Mutating a helical minibinder against a ribonuclease P protein

The target is the ribonuclease P protein component from Actinomycetota: MLARAHRMRDGDAFRHTMRRGTKGVAPTLVVHAVTAPEPADSSVGFVVSKAVGSAVDRNRVKRRLRHLMRDRIDDLQDPTWVVVRALPPAAQAPSSSLSRDLDRAMTRALNGRRR

The starting binder is an 83-residue minibinder: MSEEEAKEVVRLYVEKARESLKKAREILESGENVMDFLADLVLEMAEAMEEIIKKNPKLKKEMLKYWLEFFKGVMEILEKQEQ

In silico complex, binder last:
Amino acid sequence: MLARAHRMRDGDAFRHTMRRGTKGVAPTLVVHAVTAPEPADSSVGFVVSKAVGSAVDRNRVKRRLRHLMRDRIDDLQDPTWVVVRALPPAAQAPSSSLSRDLDRAMTRALNGRRR
Amino acid sequence: MSEEEAKEVVRLYVEKARESLKKAREILESGENVMDFLADLVLEMAEAMEEIIKKNPKLKKEMLKYWLEFFKGVMEILEKQEQ
């Protein structure tokens, strides 16, 4: 939903999700997911490795991933904190590869959480 | 930082990747779920690559090559587990 932006802004939420969340891996990115600790809406944060490149390169990767996550966050059944960490290959990946990788990594992270 | 030191750091990275993938295959073969081990490994190897590139920017292309080779091994293991 365009009207319900779920952008993670809290540094503690980032740290909690990356430390306590279950993980799903793909060639260009890793997804961390954890059930939101309180009755909060789902939120998504993005971390881009400095090895990806310059600040311009990192911001471009972040924008591409943010775009891809807009439609996916509404599909989460339970309130979830999600962090998407871009790995260095993300800078050279076509959008189709990022989309596929995000879907696979999301599925892997969410399935690990329910186990 | 000498050229010899850079070569040694890269060699240790490649060796760590190979040893860790061997352990991941052993976990897979034992019938255990390998996802948590692989996820932690991927993050550890990504952080190591980032640190090497930060200290030695000239190595970026070479490190990305080794990353892709490493991740090909990760994908083979993930695909086997998911079947």
């Amino acid at each position: 939903m365009l009207a319900r932006a779920h952008r993670m802004r809290d540094g503690d939420a980032f740290r909690h999700t990356m430390r306590r969340g279950t993980k799903g891996v793909a060639p260009t990115l890793v997804v961390h997911a954890v059930t939101a600790p309180e009755p909060a809406d789902s939120s998504v944060g993005f971390v881009v490795s400095k090895a990806v490149g310059s600040a311009v390169d990192r911001n471009r990767v972040k924008r591409r991933l943010r775009h891809l996550m807009r439609d996916r966050i509404d599909d989460l059944q339970d309130p979830t904190w999600v962090v998407v960490r871009a790995l260095p290959p993300a800078a050279q990946a076509p959008s189709s590869s990022l989309s596929r990788d995000l879907d696979r990594a999301m599925t892997r992270a969410l399935n690990g959480r329910r186990r | 930082m000498s050229e010899e030191e850079a070569k040694e750091v890269v060699r240790l990275y490649v060796e760590k990747a190979r040893e860790s993938l061997k352990k991941a295959r052993e976990i897979l073969e034992s019938g255990e779920n390998v996802m948590d081990f692989l996820a932690d490994l991927v993050l550890e190897m990504a952080e190591a690559m980032e640190e090497i590139i930060k200290k030695n920017p000239k190595l970026k292309k070479e490190m990305l090559k080794y990353w892709l080779e490493f991740f090909k091994g990760v994908m083979e293991i993930l695909e086997k587990q998911e079947q």

The site on the target takes in the strand residues K23 to A26, V30 and R85, the loop residues P27, S49 and L87, and the helical residues A51, V52, P88, P89 and R108. It mixes positive charges with nonpolar patches, and the binder meets it with its second and third helices. All structures and outcomes here come from computational prediction, not from an assay. Each mutation is in the binder, and each mutant is compared with the baseline, the best design so far.

If E50F goes ahead, the baseline is predicted to remain by far the better binder. On the binder's second helix, E50 forms a salt bridge with target R85, hydrogen-bonds to target S49 and lies against target A51. Phenylalanine offers neither charge nor a hydrogen-bonding group, and the mutant cannot be placed reliably on the target.

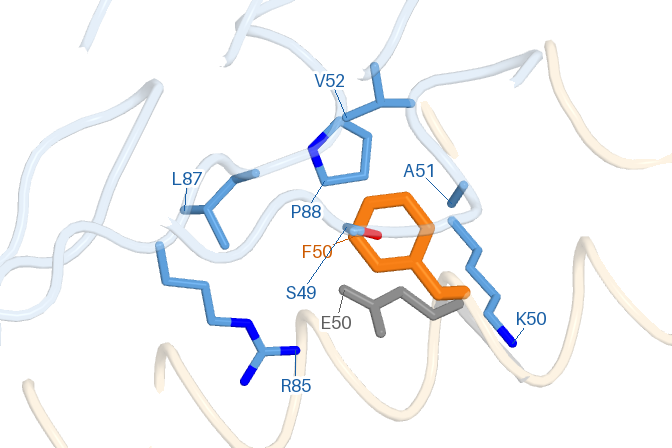
E50F laid onto the earlier design's pose near target S49, A51 and R85, with the old side chain gray, the new one orange and target residues blue. Here and below, any dashes link polar atoms that lie close in one sampled model; the discussion ignores those that don't recur across predictions.

E50I behaves in the prediction as a severely compromised binder. Isoleucine is smaller than phenylalanine but just as unable to pair with target R85 or S49, and again no dependable complex emerges. Ring bulk alone is therefore unlikely to explain the previous loss.

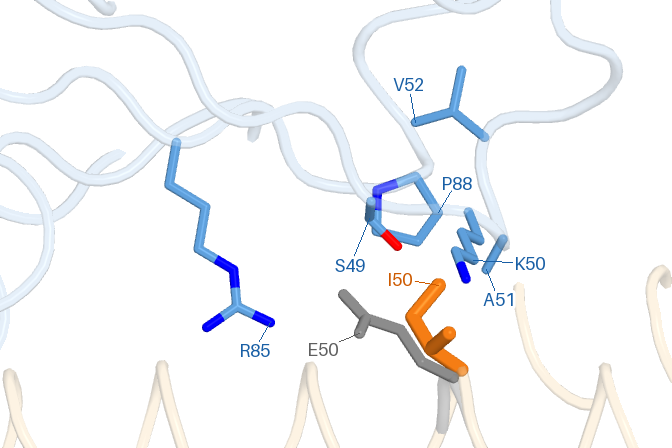
E50I laid onto the earlier design's pose, with target S49, A51, R85 and P88.

For the binder in complex with the target, E50V is expected to reduce affinity sharply. Its binding mode is uncertain too. Nonpolar side chains of differing size all fare badly, which suggests that the glutamate's polar contacts help anchor the binder.

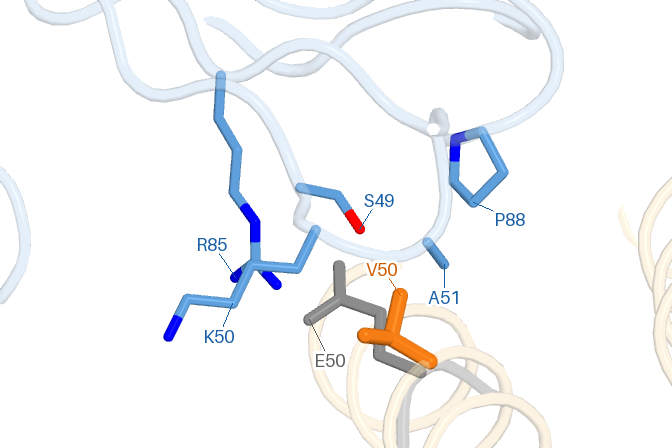
E50V laid onto the earlier design's pose, beside target S49, A51 and R85.

The predicted outcome of V42F is a loss of binding. Binder V42, on the second helix, rests against target V25. Phenylalanine keeps the position nonpolar, yet the mutant has no well-defined placement. The ring may need more room than this spot provides.

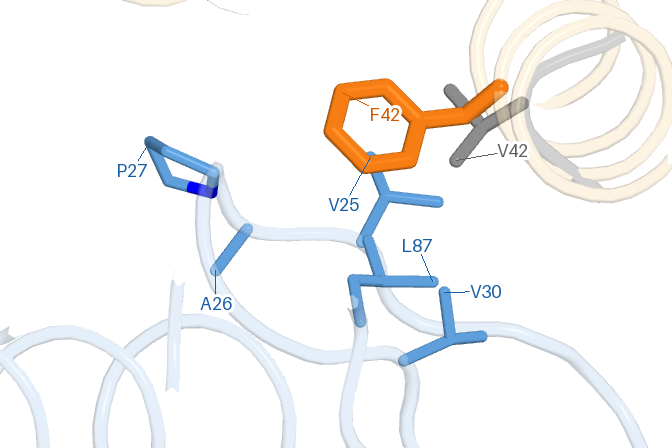
V42F with target V25, A26, P27, V30 and L87.

Against the target, E47S is predicted to perform on par with the baseline. Binder E47, roughly a helical turn from E50, also forms a salt bridge with target R85, whereas serine makes no lasting target contact. This bridge appears dispensable, perhaps because E50 can still pair with the arginine. The baseline keeps E47.

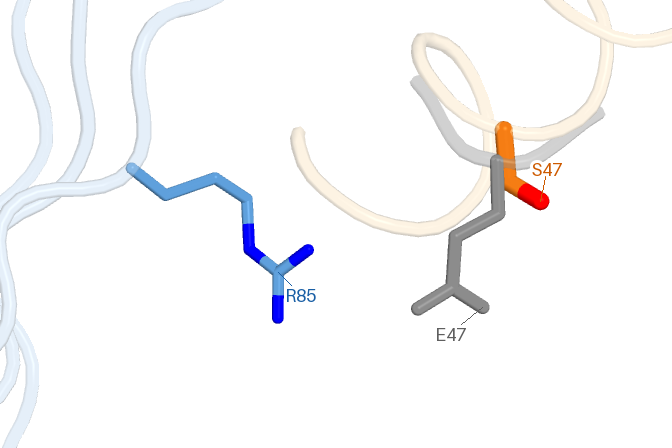
E47S next to target R85.

If V42I+E82P goes ahead, the baseline is expected to bind far better than the mutant. Isoleucine enlarges the side chain facing target V25. Proline removes the salt bridge between binder E82, at the end of the third helix, and target R108. The complex cannot be modelled with confidence, and neither mutation can be singled out as the cause.

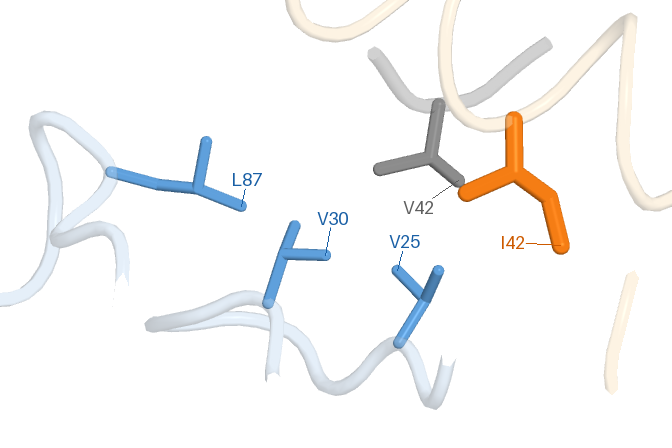
V42I with target V25, V30 and L87.

E50I+L78I is modelled as a badly compromised binder. L78, on the binder's third helix, only grazes target V25 and R108, and the double mutant has no reliable placement. E50I alone already gives a large loss, so this says little about L78I beyond its failure to compensate.

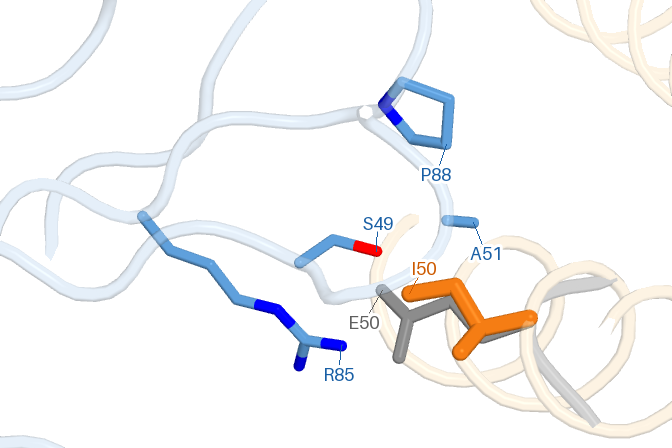
E50I laid onto the earlier design's pose, among target S49, A51, R85 and P88.

In the complex, M35D+W67A is a predicted affinity-reducing change. Binder M35, on the second helix, leans on target R108, while W67, on the third, covers target L87 and P89. Aspartate could in principle pair with the arginine, but the mutant's position is too uncertain to tell. Both mutations remove nonpolar surface, and their effects cannot be separated.

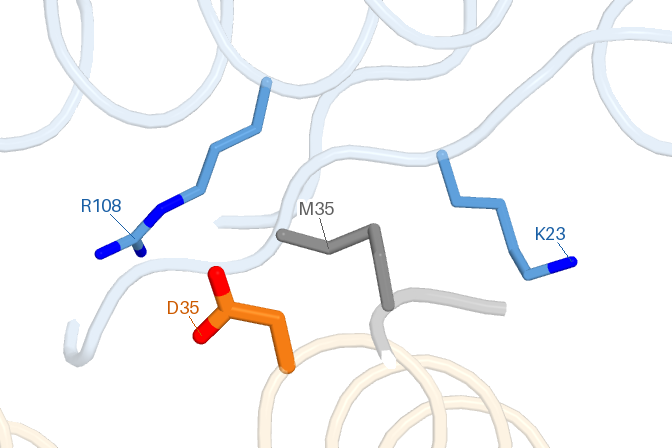
M35D with target K23 and R108.

The computed outcome of A39M+L43V is a gain in binding. Both positions lie on the second helix, facing the target's strands. A39 touches only target K23, and the longer methionine also reaches V25. L43 contacts target K23, V30 and R85, and the shorter valine gives up R85.

Elsewhere, binder A46 now meets target L87, E47 lies closer against R85, and E50 touches P88. Binder M35 loses target R108, M75 loses P27, and E50 loses its hydrogen bond to S49. The helix may be settling into a better fit, though neither mutation can take the credit alone. A39M+L43V becomes the baseline.

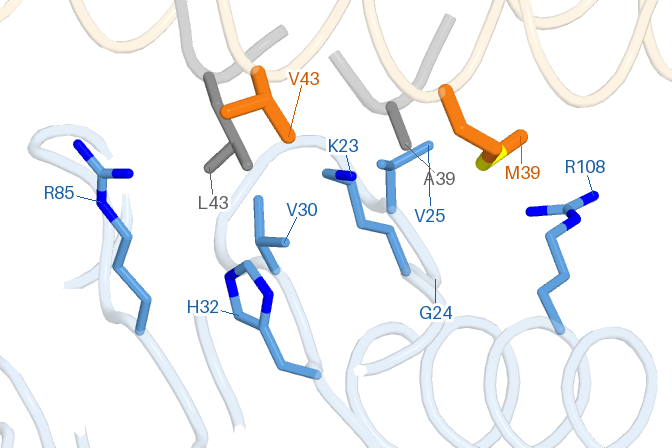
L43V and A39M with target K23, G24, V25, V30 and R85.

Against the target, G73N is expected to perform about as well as the baseline. Neither glycine nor asparagine at this third-helix position holds a target contact, which fits the lack of effect. The mutation is not kept.

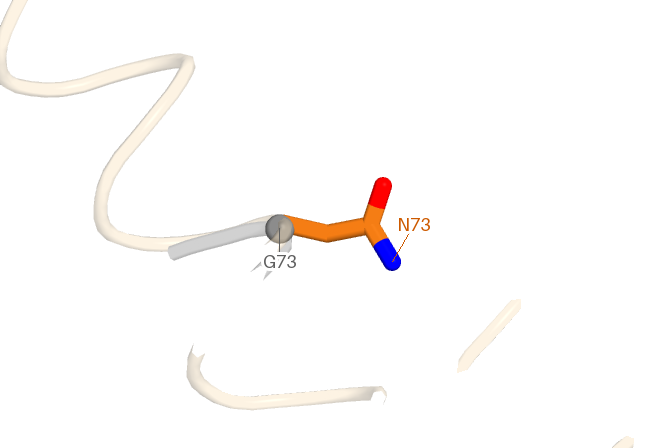
G73N, with no target residue close enough to be drawn.

If E50P+L78I goes ahead, the baseline stays far ahead in predicted binding. Binder E50 now lies against target S49, A51 and P88 and still pairs with R85, while L78 just brushes R108. Proline removes the charge and tends to distort a helix, and no trustworthy complex results. Position 50 is the likelier cause, although this pair does not isolate it.

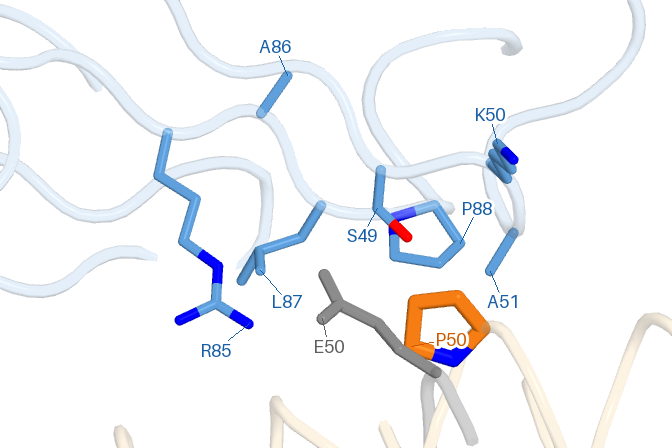
E50P laid onto the earlier design's pose, near target S49, A51, R85 and P88.

E47D behaves in the prediction as a greatly improved binder. Aspartate keeps the salt bridge to target R85 without the glutamate's additional side-chain packing against it. Binder V43 also loses target V30, and E50 loses S49. These contacts do not explain so large a gain. Since serine was neutral in the starting design, one possibility is that the glutamate's bridge adds little, while a shorter, less flexible acid makes it at lower cost. E47D joins the baseline.

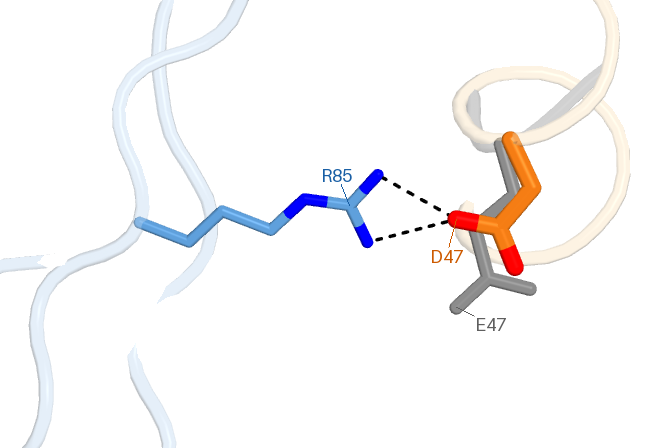
E47D beside target R85.

For the binder in this updated complex, E50V is predicted to cut affinity steeply. This time the contacts can be read. Valine keeps the glutamate's contacts with target A51 and P88 but loses the salt bridge to R85. That points to the charge as important, even with binder D47 nearby.

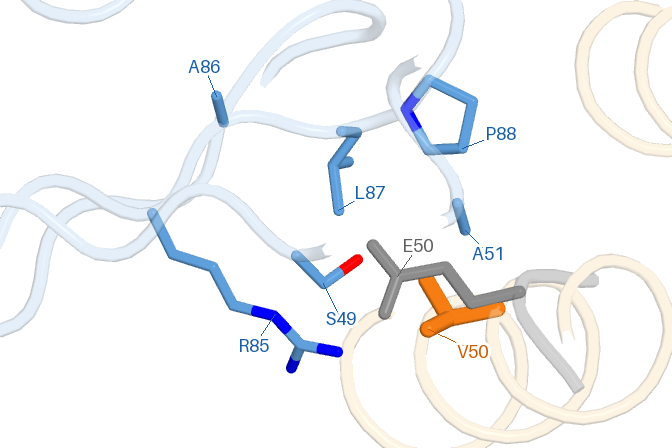
E50V with target S49, A51, R85 and P88.

The expected outcome of I53V is a large loss of binding. On the second helix, binder I53 spans target A51 and P88. Valine, one carbon shorter, reaches only A51, and neighboring binder K54 loses its own contact with A51. This nonpolar patch seems to need the isoleucine's full reach.

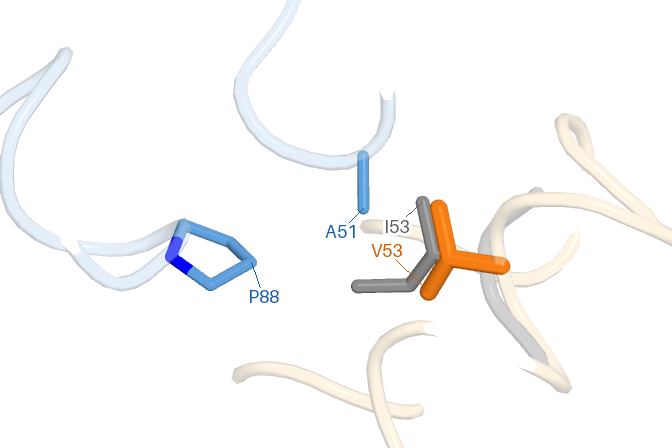
I53V with target A51 and P88.

Against the target, V43S is predicted to perform far worse than the baseline. Serine still touches target K23, as valine does, but binder A46 loses target L87. Leucine and valine can both cover the hydrocarbon part of the lysine side chain. A small polar residue probably does this poorly and supports the neighboring packing less well.

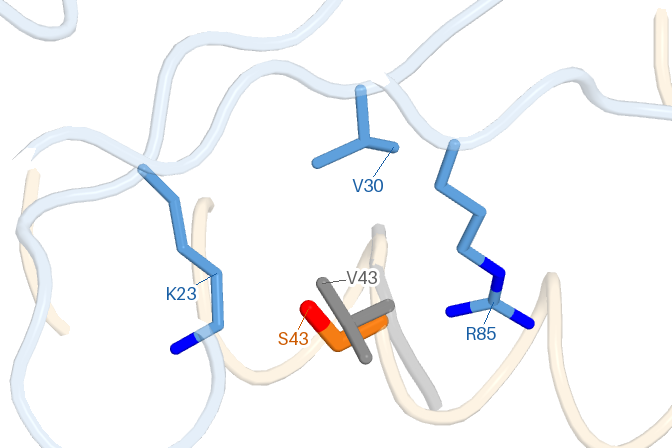
V43S with target K23, V30 and R85.

If E50D goes ahead, the baseline will be much the stronger binder by prediction. Aspartate keeps the salt bridge to target R85 and gains a hydrogen bond to S49, but loses A51 and P88. Binder M39 picks up target G24, while A46 loses L87, I53 loses P88 and K54 loses A51. Charge alone is evidently not enough. Glutamate's length probably lets it reach R85 while the surrounding nonpolar contacts stay in place, so the shortening that helps at position 47 hurts here.

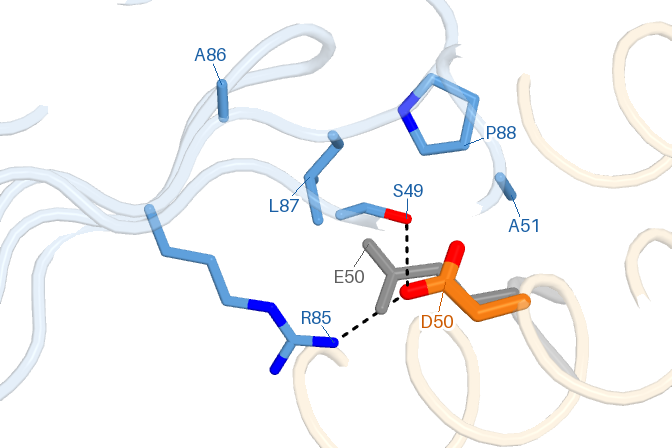
E50D with target S49, A51, R85, L87 and P88.

V42A is modelled as an improved binder. Alanine still touches target V25. Binder M35 regains target R108 and M39 adds G24 and R108, while the salt bridge from binder E82 to R108 is lost. A smaller side chain may let this part of the helix sit closer, consistent with the losses for V42F and the pair containing V42I. V42A is kept.

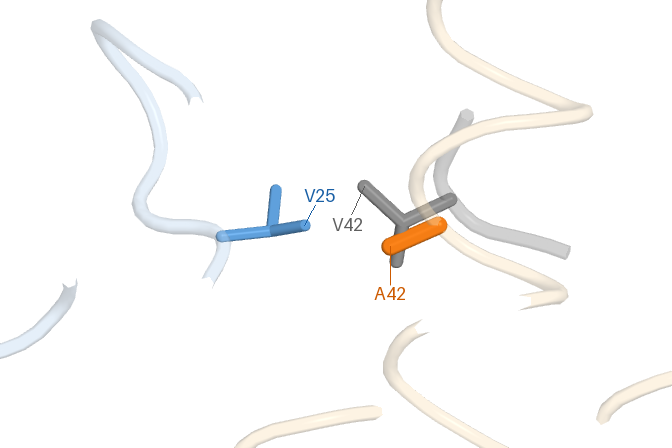
V42A against target V25.

The best design overall carries A39M+V42A+L43V+E47D. It has a confidently modelled interface and is predicted to bind far better than the starting binder.

Its sequence is: MSEEEAKEVVRLYVEKARESLKKAREILESGENVMDFLMDLAVEMADAMEEIIKKNPKLKKEMLKYWLEFFKGVMEILEKQEQ

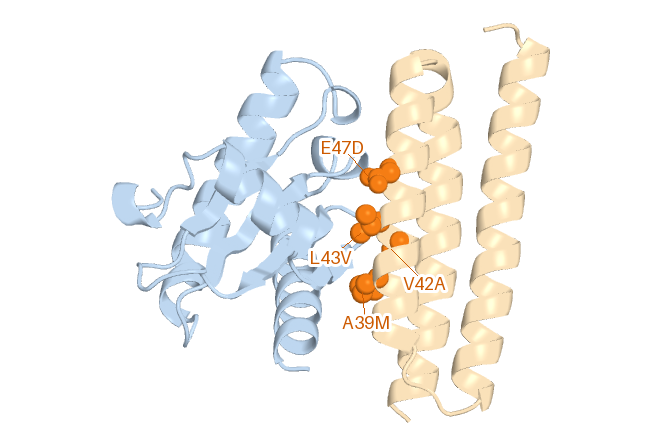
The whole final complex, with the target pale blue, the binder pale orange and the side chains that differ from the start as orange spheres.

For this target, the predictions favor a binder helix that presents two acids of different length to target R85: aspartate at position 47 and glutamate at position 50. Position 50 tolerates none of the replacements tried, whether nonpolar or acidic. Next to it, isoleucine at binder position 53 is preferred to valine for covering target A51 and P88.

Along the target strand from K23 to V25, the predictions favor nonpolar side chains of well-matched size: alanine at binder position 42, and valine at 43 together with the longer methionine at 39. They argue against a bulky ring at 42 or serine at 43.

The final model also pairs binder D40 with target K23, hydrogen-bonds binder K60 to the backbone of target A51 and V52, and lays binder L64, W67 and F71 over the nonpolar surface around target V25, P27 and L87 to P89. None of these binder residues is tested alone, so their individual value is uncertain. The pattern the predictions favor is close nonpolar packing around well-placed acids, and keeping a salt bridge does not appear to make up for losing that packing.